# Designing a minibinder against a Parashewanella N-acetyltransferase

The target is an N-acetyltransferase from Parashewanella: MPDLMYREAKTQDWNFINLLNVNELKEHLNALWPYQNDRDQLSRIKRSKFYQCHSKIITYQDVDIGYISMKNTDTELVIEEFVLWYDDDEDEIATSVIEQLIIEPLTSGAQVISKARLNHPQIEVYERLGFRRYLETENRVYLRKII

The starting binder is: HLSPKMRYYQEALKLMNDFDEYLKKRGKSMYDMDIVFIFPPIPVDPNNPKAKELLELYKKFLEERKKQ

Structure prediction before any mutation:
């Protein structure tokens, strides 16, 4: 997708990231709100994983539409957060982001871990890209791909 | 060009940034008050004293914005 661009997230991007997370919670946590996830998710927004991870802002057609946060461990790349806020073609956009930022830059044999809330549409995006589920908790699905 | 969802998001983001600048001028931040502020501003716990303080500041911000 030629209109996709990426930049390093900076402190001035906090309100954008926070707004995306709040709206993501509203859309995906109606059945769980306010009990199970409100304290953990709200605390996570406040503390911002921004400083713990390598975070990038995702721009499509000159509009900021999301972000991705990644963390390297000794053995794997972990996608800690991946949030898009776009109405049309969101699955195609999500596919292209993971291809360009995660799959294409990694060497063969590298392991990538992703995670998503239960029943999140991104799970199907990851599965079509060759990620396989390996753990499912009450609230989350964890997926893995070996490049 | 922008979808209705993206237009709402852009308007919400501008309001949020303007409020953050309002707070910054007063030596404060919505993130320093040890609460999570759901935007547009509906307090998560209306009995939290820091949530009450933030809501009062937001009301004053809106009053000043209206005069512009």
């Amino acid at each position: 997708m030629p209109d996709l661009m990426y930049r390093e997230a900076k402190t001035q991007d906090w309100n954008f990231i926070n707004l995306l997370n709040v709206n993501e919670l509203k859309e995906h946590l109606n059945a769980l709100w306010p009990y199970q996830n409100d304290r953990d998710q709200l605390s996570r927004i406040k503390r911002s994983k921004f400083y713990q991870c390598h975070s990038k802002i995702i721009t499509y057609q000159d509009v900021d539409i999301g972000y991705i946060s990644m963390k390297n461990t000794d053995t794997e790349l972990v996608i800690e957060e991946f949030v898009l806020w776009y109405d049309d073609d969101e699955d195609e956009i999500a596919t292209s982001v993971i291809e360009q930022l995660i799959i294409e830059p990694l060497t063969s044999g590298a392991q990538v871990i992703s995670k998503a809330r239960l029943n999140h549409p991104q799970i199907e995006v990851y599965e079509r890209l060759g990620f396989r589920r390996y753990l499912e908790t009450e609230n989350r699905v964890y997926l893995r791909k070996i490049i | 060009h922008l979808s209705p969802k993206m237009r709402y998001y852009q308007e919400a983001l501008k309001l949020m940034n303007d409020f953050d600048e309002y707070l910054k001028k007063r030596g404060k931040s919505m993130y320093d008050m040890d609460i999570v502020f759901i935007f547009p501003p509906i307090p998560v716990d209306p009995n939290n004293p820091k949530a009450k303080e933030l809501l009062e500041l937001y009301k004053k911000f809106l009053e000043e914005r209206k005069k512009q």

Nothing here was measured: all structures and outcomes are computed predictions.

## M6Q/Y9N/L13G/D34G

The first candidate replaces Met6, Tyr9 and Leu13 in the binder's first helix, and Asp34 in a loop. The starting design has no reliable placement on the target, so their contacts are unknown. The candidate underperforms in silico and is equally unplaced, leaving the start as the incumbent.

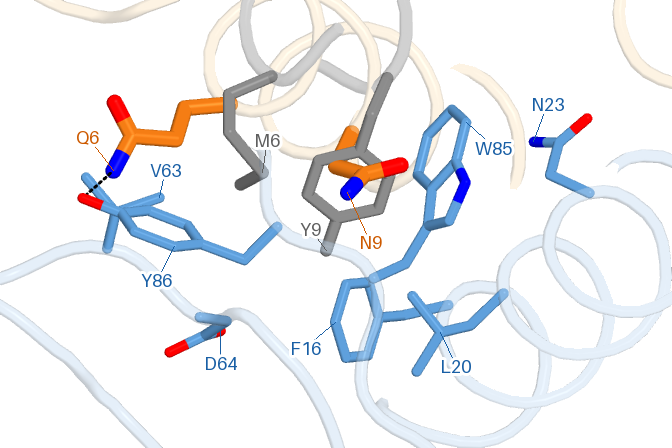
M6Q and Y9N near target Phe16, Leu20 and Trp85, with old side chains gray, new ones orange and target residues blue. The close-ups each come from a single predicted structure, whose polar contacts are dashed; the text counts only contacts that most of the models share.

## S3E/A12K/D20R/I35T

Binder loop residue Ser3 becomes acidic, helical Ala12 and Asp20 basic, and Ile35 in the first strand polar. The result is inferior by the score, with no trustworthy pose to explain why.

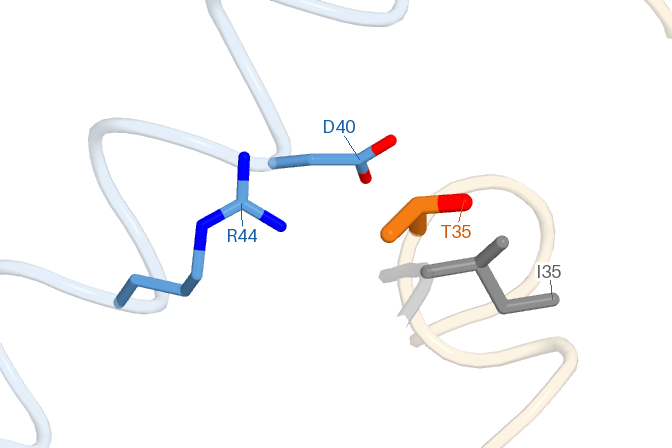
I35T near target Asp40 and Arg44.

## I38V/I42V

Two binder isoleucines, in a loop and the second strand, each lose a carbon. This is predicted to be neutral. Placement stays uncertain, and the start is retained.

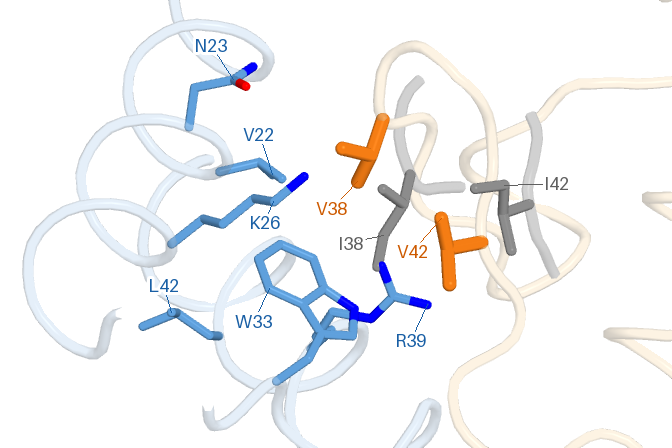
I38V and I42V with target Val22, Trp33 and Leu42.

## F37I/I38F

Binder Phe37 and Ile38 trade side chains where the first strand ends. The prediction is essentially level, again without a settled pose, and the swap is dropped.

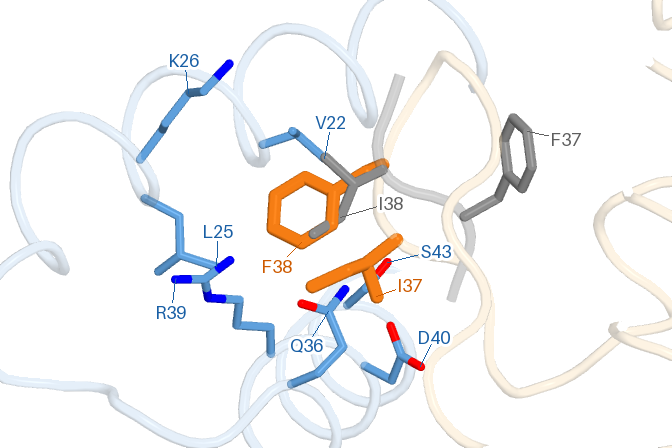
F37I and I38F with target Val22, Leu25 and Arg39.

## Y9L/L13V/I38V/F39P

The binder's helical Tyr9 and Leu13 and loop residue Ile38 become smaller aliphatics, while Phe39 becomes proline. This candidate comes out ahead in the prediction and becomes the incumbent.

A defined interface appears. Binder Leu9 nestles against target Phe16, Leu19, Leu20 and Trp85; Val13 meets target Phe16, Val38 meets target Val22, and Pro39 grazes target Leu19. Leucine plausibly suits this hydrophobic patch better than the larger, hydroxyl-bearing tyrosine, though the four replacements share the credit.

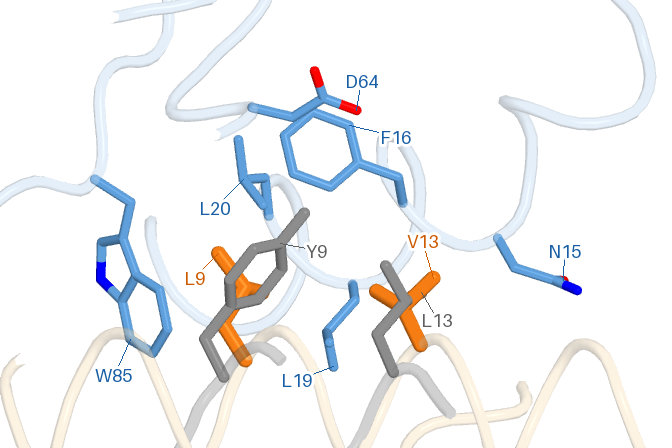
Y9L and L13V with target Phe16, Leu19, Leu20 and Trp85.

## V13L/M30E

Binder Val13 rests on target Phe16, and loop residue Met30 brushes target Asn15. Replacing them is predicted to be neutral, so the incumbent stands. Leu13 adds target Asn15, Glu30 finds no lasting partner, and binder Leu2 and Met6 lose target Val63 and Ile65, respectively. Gains and losses may cancel.

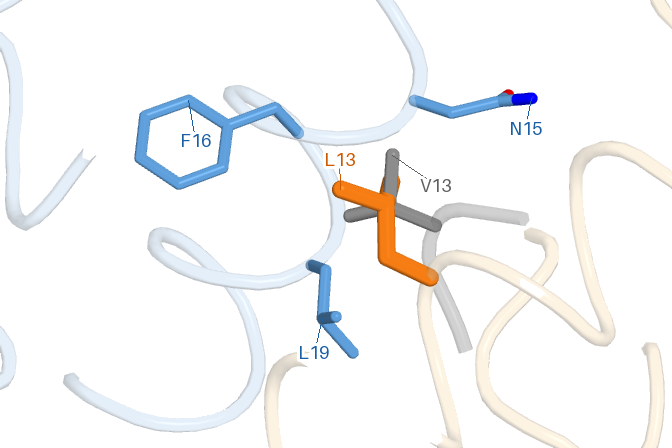
V13L with target Asn15, Phe16 and Leu19.

## M16A/I42V

Met16 of the binder helix lies against target Asn15 and Leu19, while Ile42 skims target Pro34. With both shortened, the candidate outperforms the incumbent in silico and replaces it.

Ala16 keeps target Asn15, and Val42 brushes target Gln36. Binder Val13 now reaches target Leu19, and binder Val44 meets target Gln36. Less bulk at position 16 may let the helix settle closer, although Val42 could also contribute.

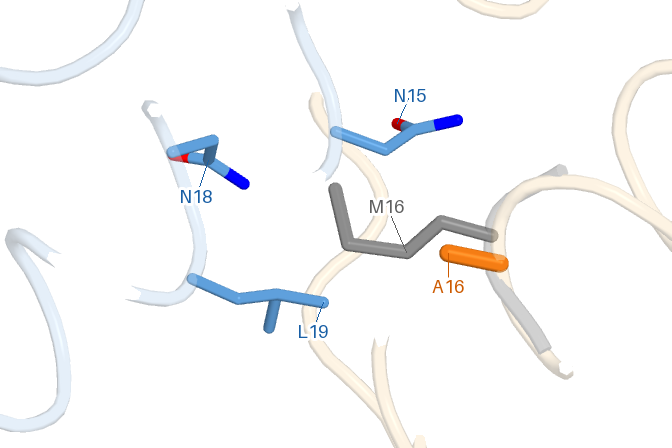
M16A with target Asn15, Asn18 and Leu19.

## D34L/F37L

Leucines replace binder Asp34, which forms a salt bridge with target Arg44, and Phe37, which grazes target Asn18. The pair is predicted to be deleterious. The bridge disappears, Leu37 only skims target Asn18 and Leu19, and binder Leu9 and Val44 lose target Leu19 and Gln36, respectively. The added hydrophobic surface apparently finds little to cover.

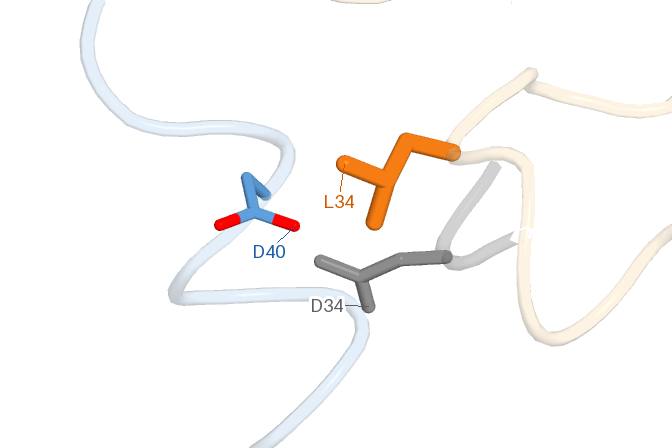
D34L near target Asp40, with the old binder overlaid on the new pose.

## A16L/P39V

Binder Ala16 sits on target Asn15, and Pro39 lightly contacts target Leu19. Their replacement comes out behind in the prediction. Leu16 gains target Leu19 while Val39 lets it go; binder Val36 gains target Arg39, and Val44 loses target Gln36. Renewed bulk at 16 or a loop loosened by losing proline could be responsible.

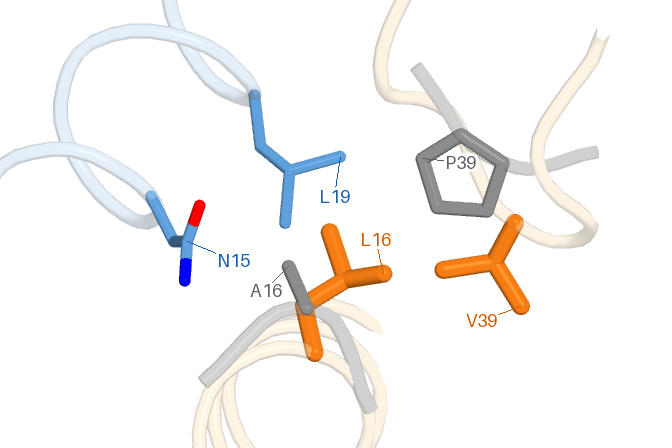
A16L and P39V with target Asn15 and Leu19.

## M6F/V42I

Binder Met6 lies across target Ile65, Trp85 and Tyr86, and Val42 just reaches target Gln36. The candidate is inferior by the score. Phe6 keeps the methionine's partners and adds target Asp87, but binder Ile42 and Val44 both lack the Gln36 contact. The cost may lie in that region or in the ring's rigidity.

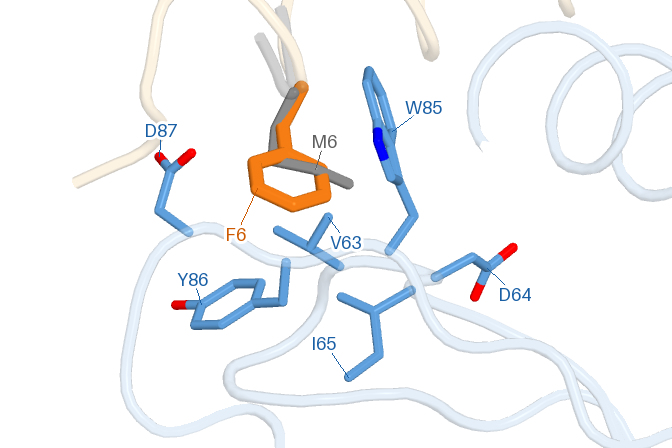
M6F with target Ile65, Trp85, Tyr86 and Asp87.

## L9W/D34Y

Aromatics replace binder Leu9, seated on target Leu19, Leu20 and Trp85, and Asp34, paired with target Arg44. The candidate underperforms severely in silico and can no longer be placed reliably. Tryptophan is probably too large for the leucine's site, though Tyr34 may share the blame.

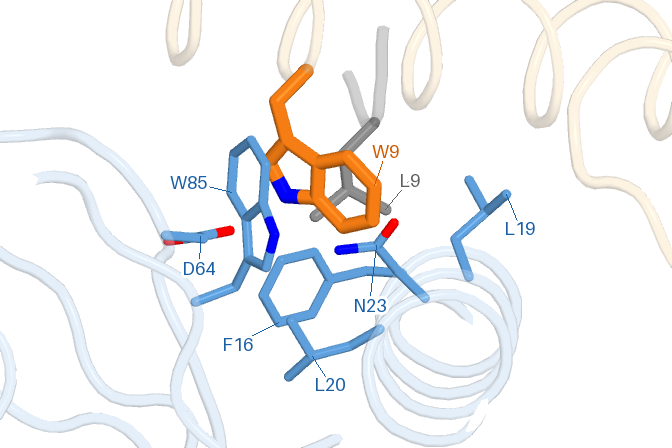
L9W among target Phe16, Leu19, Leu20 and Trp85.

## M30L/D34T

Both replacements fall in a binder loop, where Met30 grazes target Asn15 and Asp34 bridges to target Arg44. By the score the candidate is equivalent, and it is not adopted. Leu30 keeps the light contact, Thr34 has no stable partner, and binder Val44 loses target Gln36. Neither that contact nor the salt bridge seems essential here.

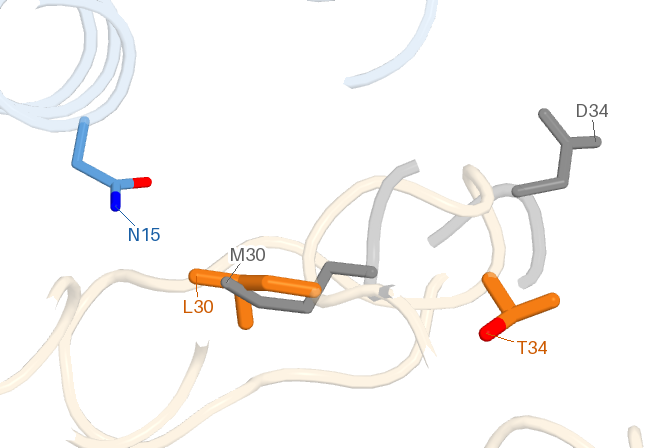
M30L and D34T with target Asn15, the old binder overlaid on the new pose.

## K5I/F37I

Lys5 in the binder helix forms a salt bridge with target Glu27, lies along target Trp85 and Asp87, and hydrogen-bonds to the backbone of target Tyr86. Binder Phe37 skims target Asn18. Changing both to isoleucine is predicted to be strongly deleterious.

Ile5 retains only target Trp85, while Ile37 still skims Asn18. Binder Met6, Leu9 and Val44 lose target Tyr86, Trp85 and Gln36, respectively, though binder Val38 and Val42 gain some packing. Losing lysine is the likelier cause, since isoleucine has neither its reach nor its charged, hydrogen-bonding tip.

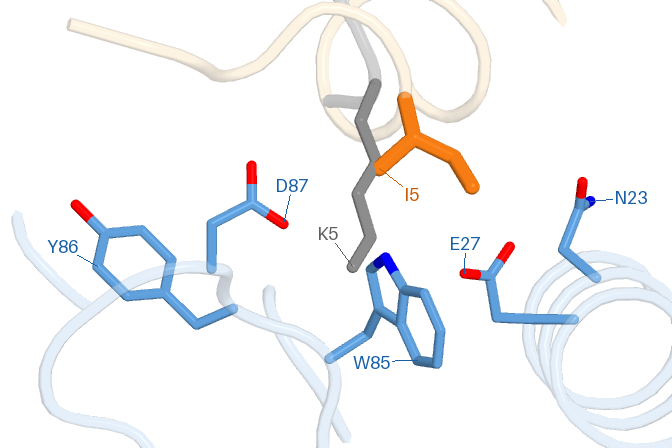
K5I with target Glu27, Trp85, Tyr86 and Asp87.

## K5F/V13M/N17F/Y31E

Alongside binder Lys5 with its polar network, this candidate changes Val13 (on target Phe16 and Leu19), helical Asn17 (hydrogen-bonded to target Asn15) and loop residue Tyr31 (against target Arg47). It comes out far behind in the prediction, without a dependable pose. Removing several polar anchors at once is a plausible explanation, but no replacement can be singled out.

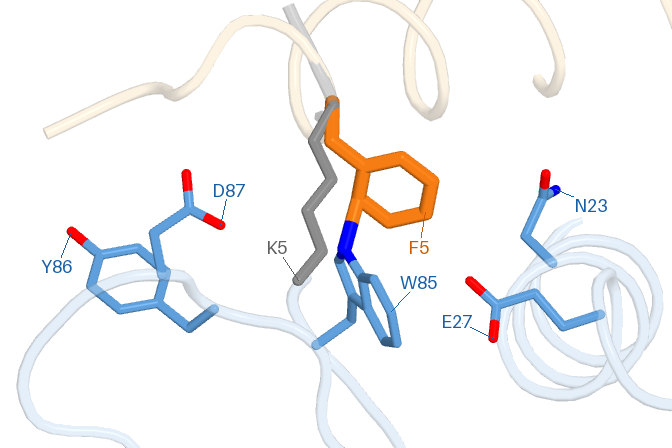
K5F with target Glu27, Trp85 and Tyr86.

## L9M/A16Q

Longer side chains replace binder Leu9, on target Leu19, Leu20 and Trp85, and Ala16, on target Asn15. The result is inferior by the score. Yet Met9 adds target Phe16 and Asn23, and Gln16 adds target Leu19, so lost contacts do not explain it. Flexible chains may cost more to order, or position 16 may again be too bulky.

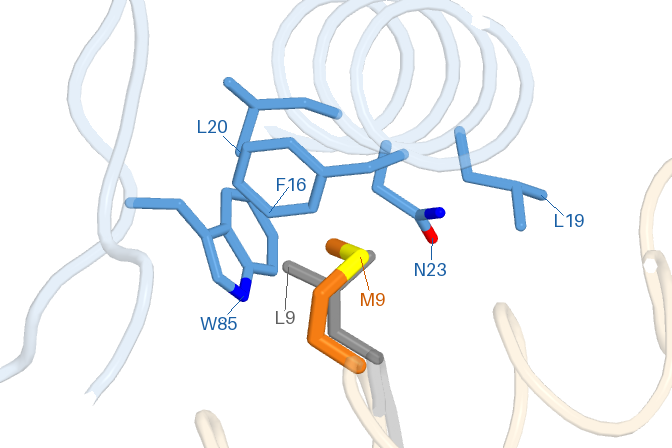
L9M with target Phe16, Leu19, Asn23 and Trp85.

## A12Y/D20E

On the binder helix, Ala12 grazes target Leu19 and Asp20 grazes target Asn15. The candidate underperforms by a wide margin in silico, and its placement becomes uncertain. The likelier culprit is tyrosine, whose ring may not fit where a methyl group faces the target.

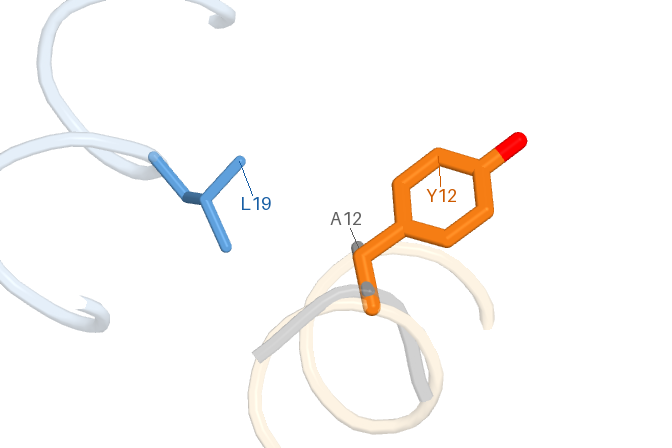
A12Y beside target Leu19.

## Q10R/D20E

Binder helix residues Gln10 and Asp20 make only glancing contact, with target Val63 and Asn15 respectively. Their replacement is predicted to be beneficial, giving a new incumbent.

Arg10 has no persistent partner, and Glu20 still only brushes Asn15. The pose shifts, however: binder Leu9, Ala12 and Val36 gain packing against target Phe16, Leu19 and Leu42, respectively, while binder Val38 and Val44 release target Val22 and Gln36. The benefit may be indirect, perhaps because glutamate favors a helix more than aspartate does. It also strengthens the suspicion against Tyr12 in the preceding candidate.

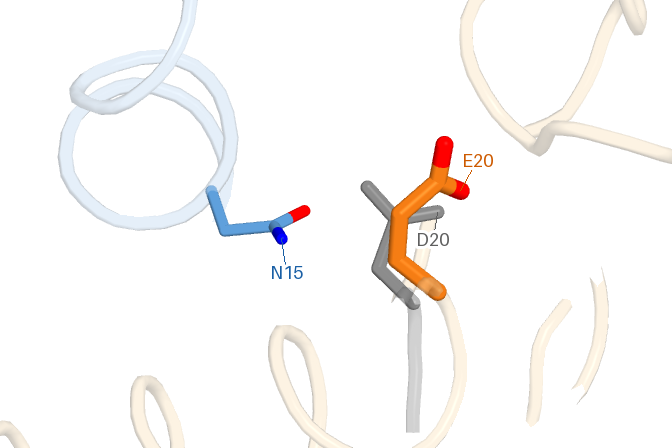
D20E beside target Asn15.

## I35V/V44S

Binder Ile35 skims target Trp14 and Lys46, and loop residue Val44 now rests on target Leu42. The candidate is superior by the score and is carried forward. Neither new residue holds a target contact, but binder Tyr31 gains a hydrogen bond to target Asn15 and packing against target Arg47. Trimming the periphery may let the tyrosine's loop seat better.

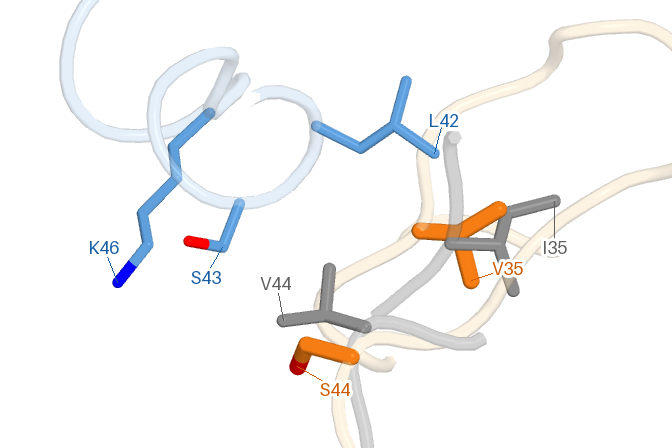
I35V and V44S with target Leu42, Ser43 and Lys46.

## A12S/D34G

Binder Ala12 sits against target Leu19, and Asp34 now pairs with target Lys46. This candidate comes out behind in the prediction. Ser12 only grazes Leu19, Gly34 merely brushes target Asp40, and binder Phe37 loses target Leu19, though Glu20 gains a hydrogen bond to target Asn15. A hydroxyl beside leucine, a floppier loop or the missing charge could each contribute.

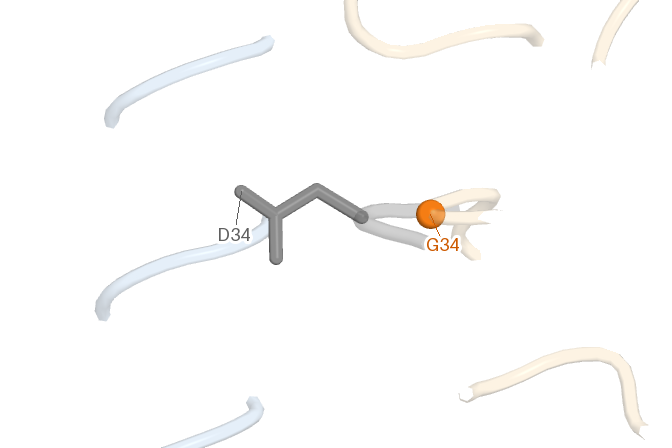
D34G, with the old binder overlaid on the new pose and no target residue near enough to draw.

## The final design: Y9L/Q10R/L13V/M16A/D20E/I35V/I38V/F39P/I42V/V44S

The best design is the incumbent left by I35V/V44S, far superior to the start by the score and with a confidently predicted interface: HLSPKMRYLREAVKLANDFEEYLKKRGKSMYDMDVVFVPPPVPSDPNNPKAKELLELYKKFLEERKKQ

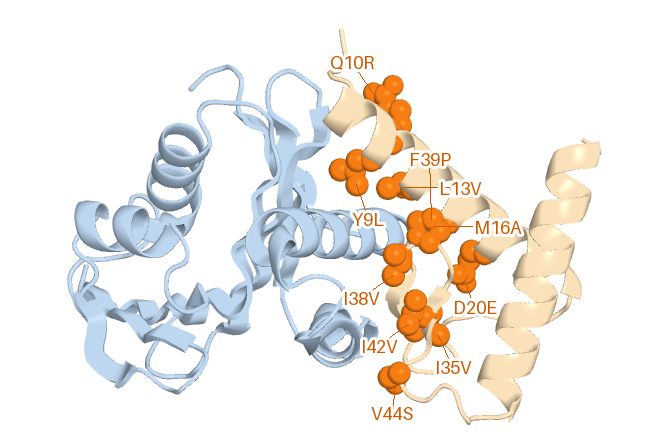
The final complex, with the target pale blue, the binder pale orange and side chains that differ from the start as orange spheres.

## What this target wants

The predictions favor a binder helix laid across target Phe16, Leu19, Leu20 and Trp85. It presents leucine at 9, a modest aliphatic at 13 (valine, with leucine apparently tolerated) and alanines at 12 and 16, where space seems tight. Binder Leu2 and Met6 extend the hydrophobic contact to target Val63, with Met6 also covering target Ile65 and Tyr86.

Polar contacts frame this modelled core. Position 5 appears to need lysine's long, positive side chain to reach target Glu27 and the Tyr86 backbone. Binder Ser3 hydrogen-bonds to target Asp87, and binder Asn17 and Tyr31 to target Asn15, with the tyrosine also lying against target Trp14 and Arg47. In the strand, binder Val36 covers target Leu42 and Ile45, while Phe37 meets target Leu19 and makes a backbone hydrogen bond to target Asn18. Binder Asp34 pairs with target Lys46, although its earlier salt bridge looked dispensable.

The predictions disfavor candidates with a hydrophobic residue at 5, a large aromatic at 9 or 12, or more bulk at 16. Because replacements always came in groups, these preferences remain inferences. Larger side chains often add contacts without improving the design, so a close fit appears to matter more than reach.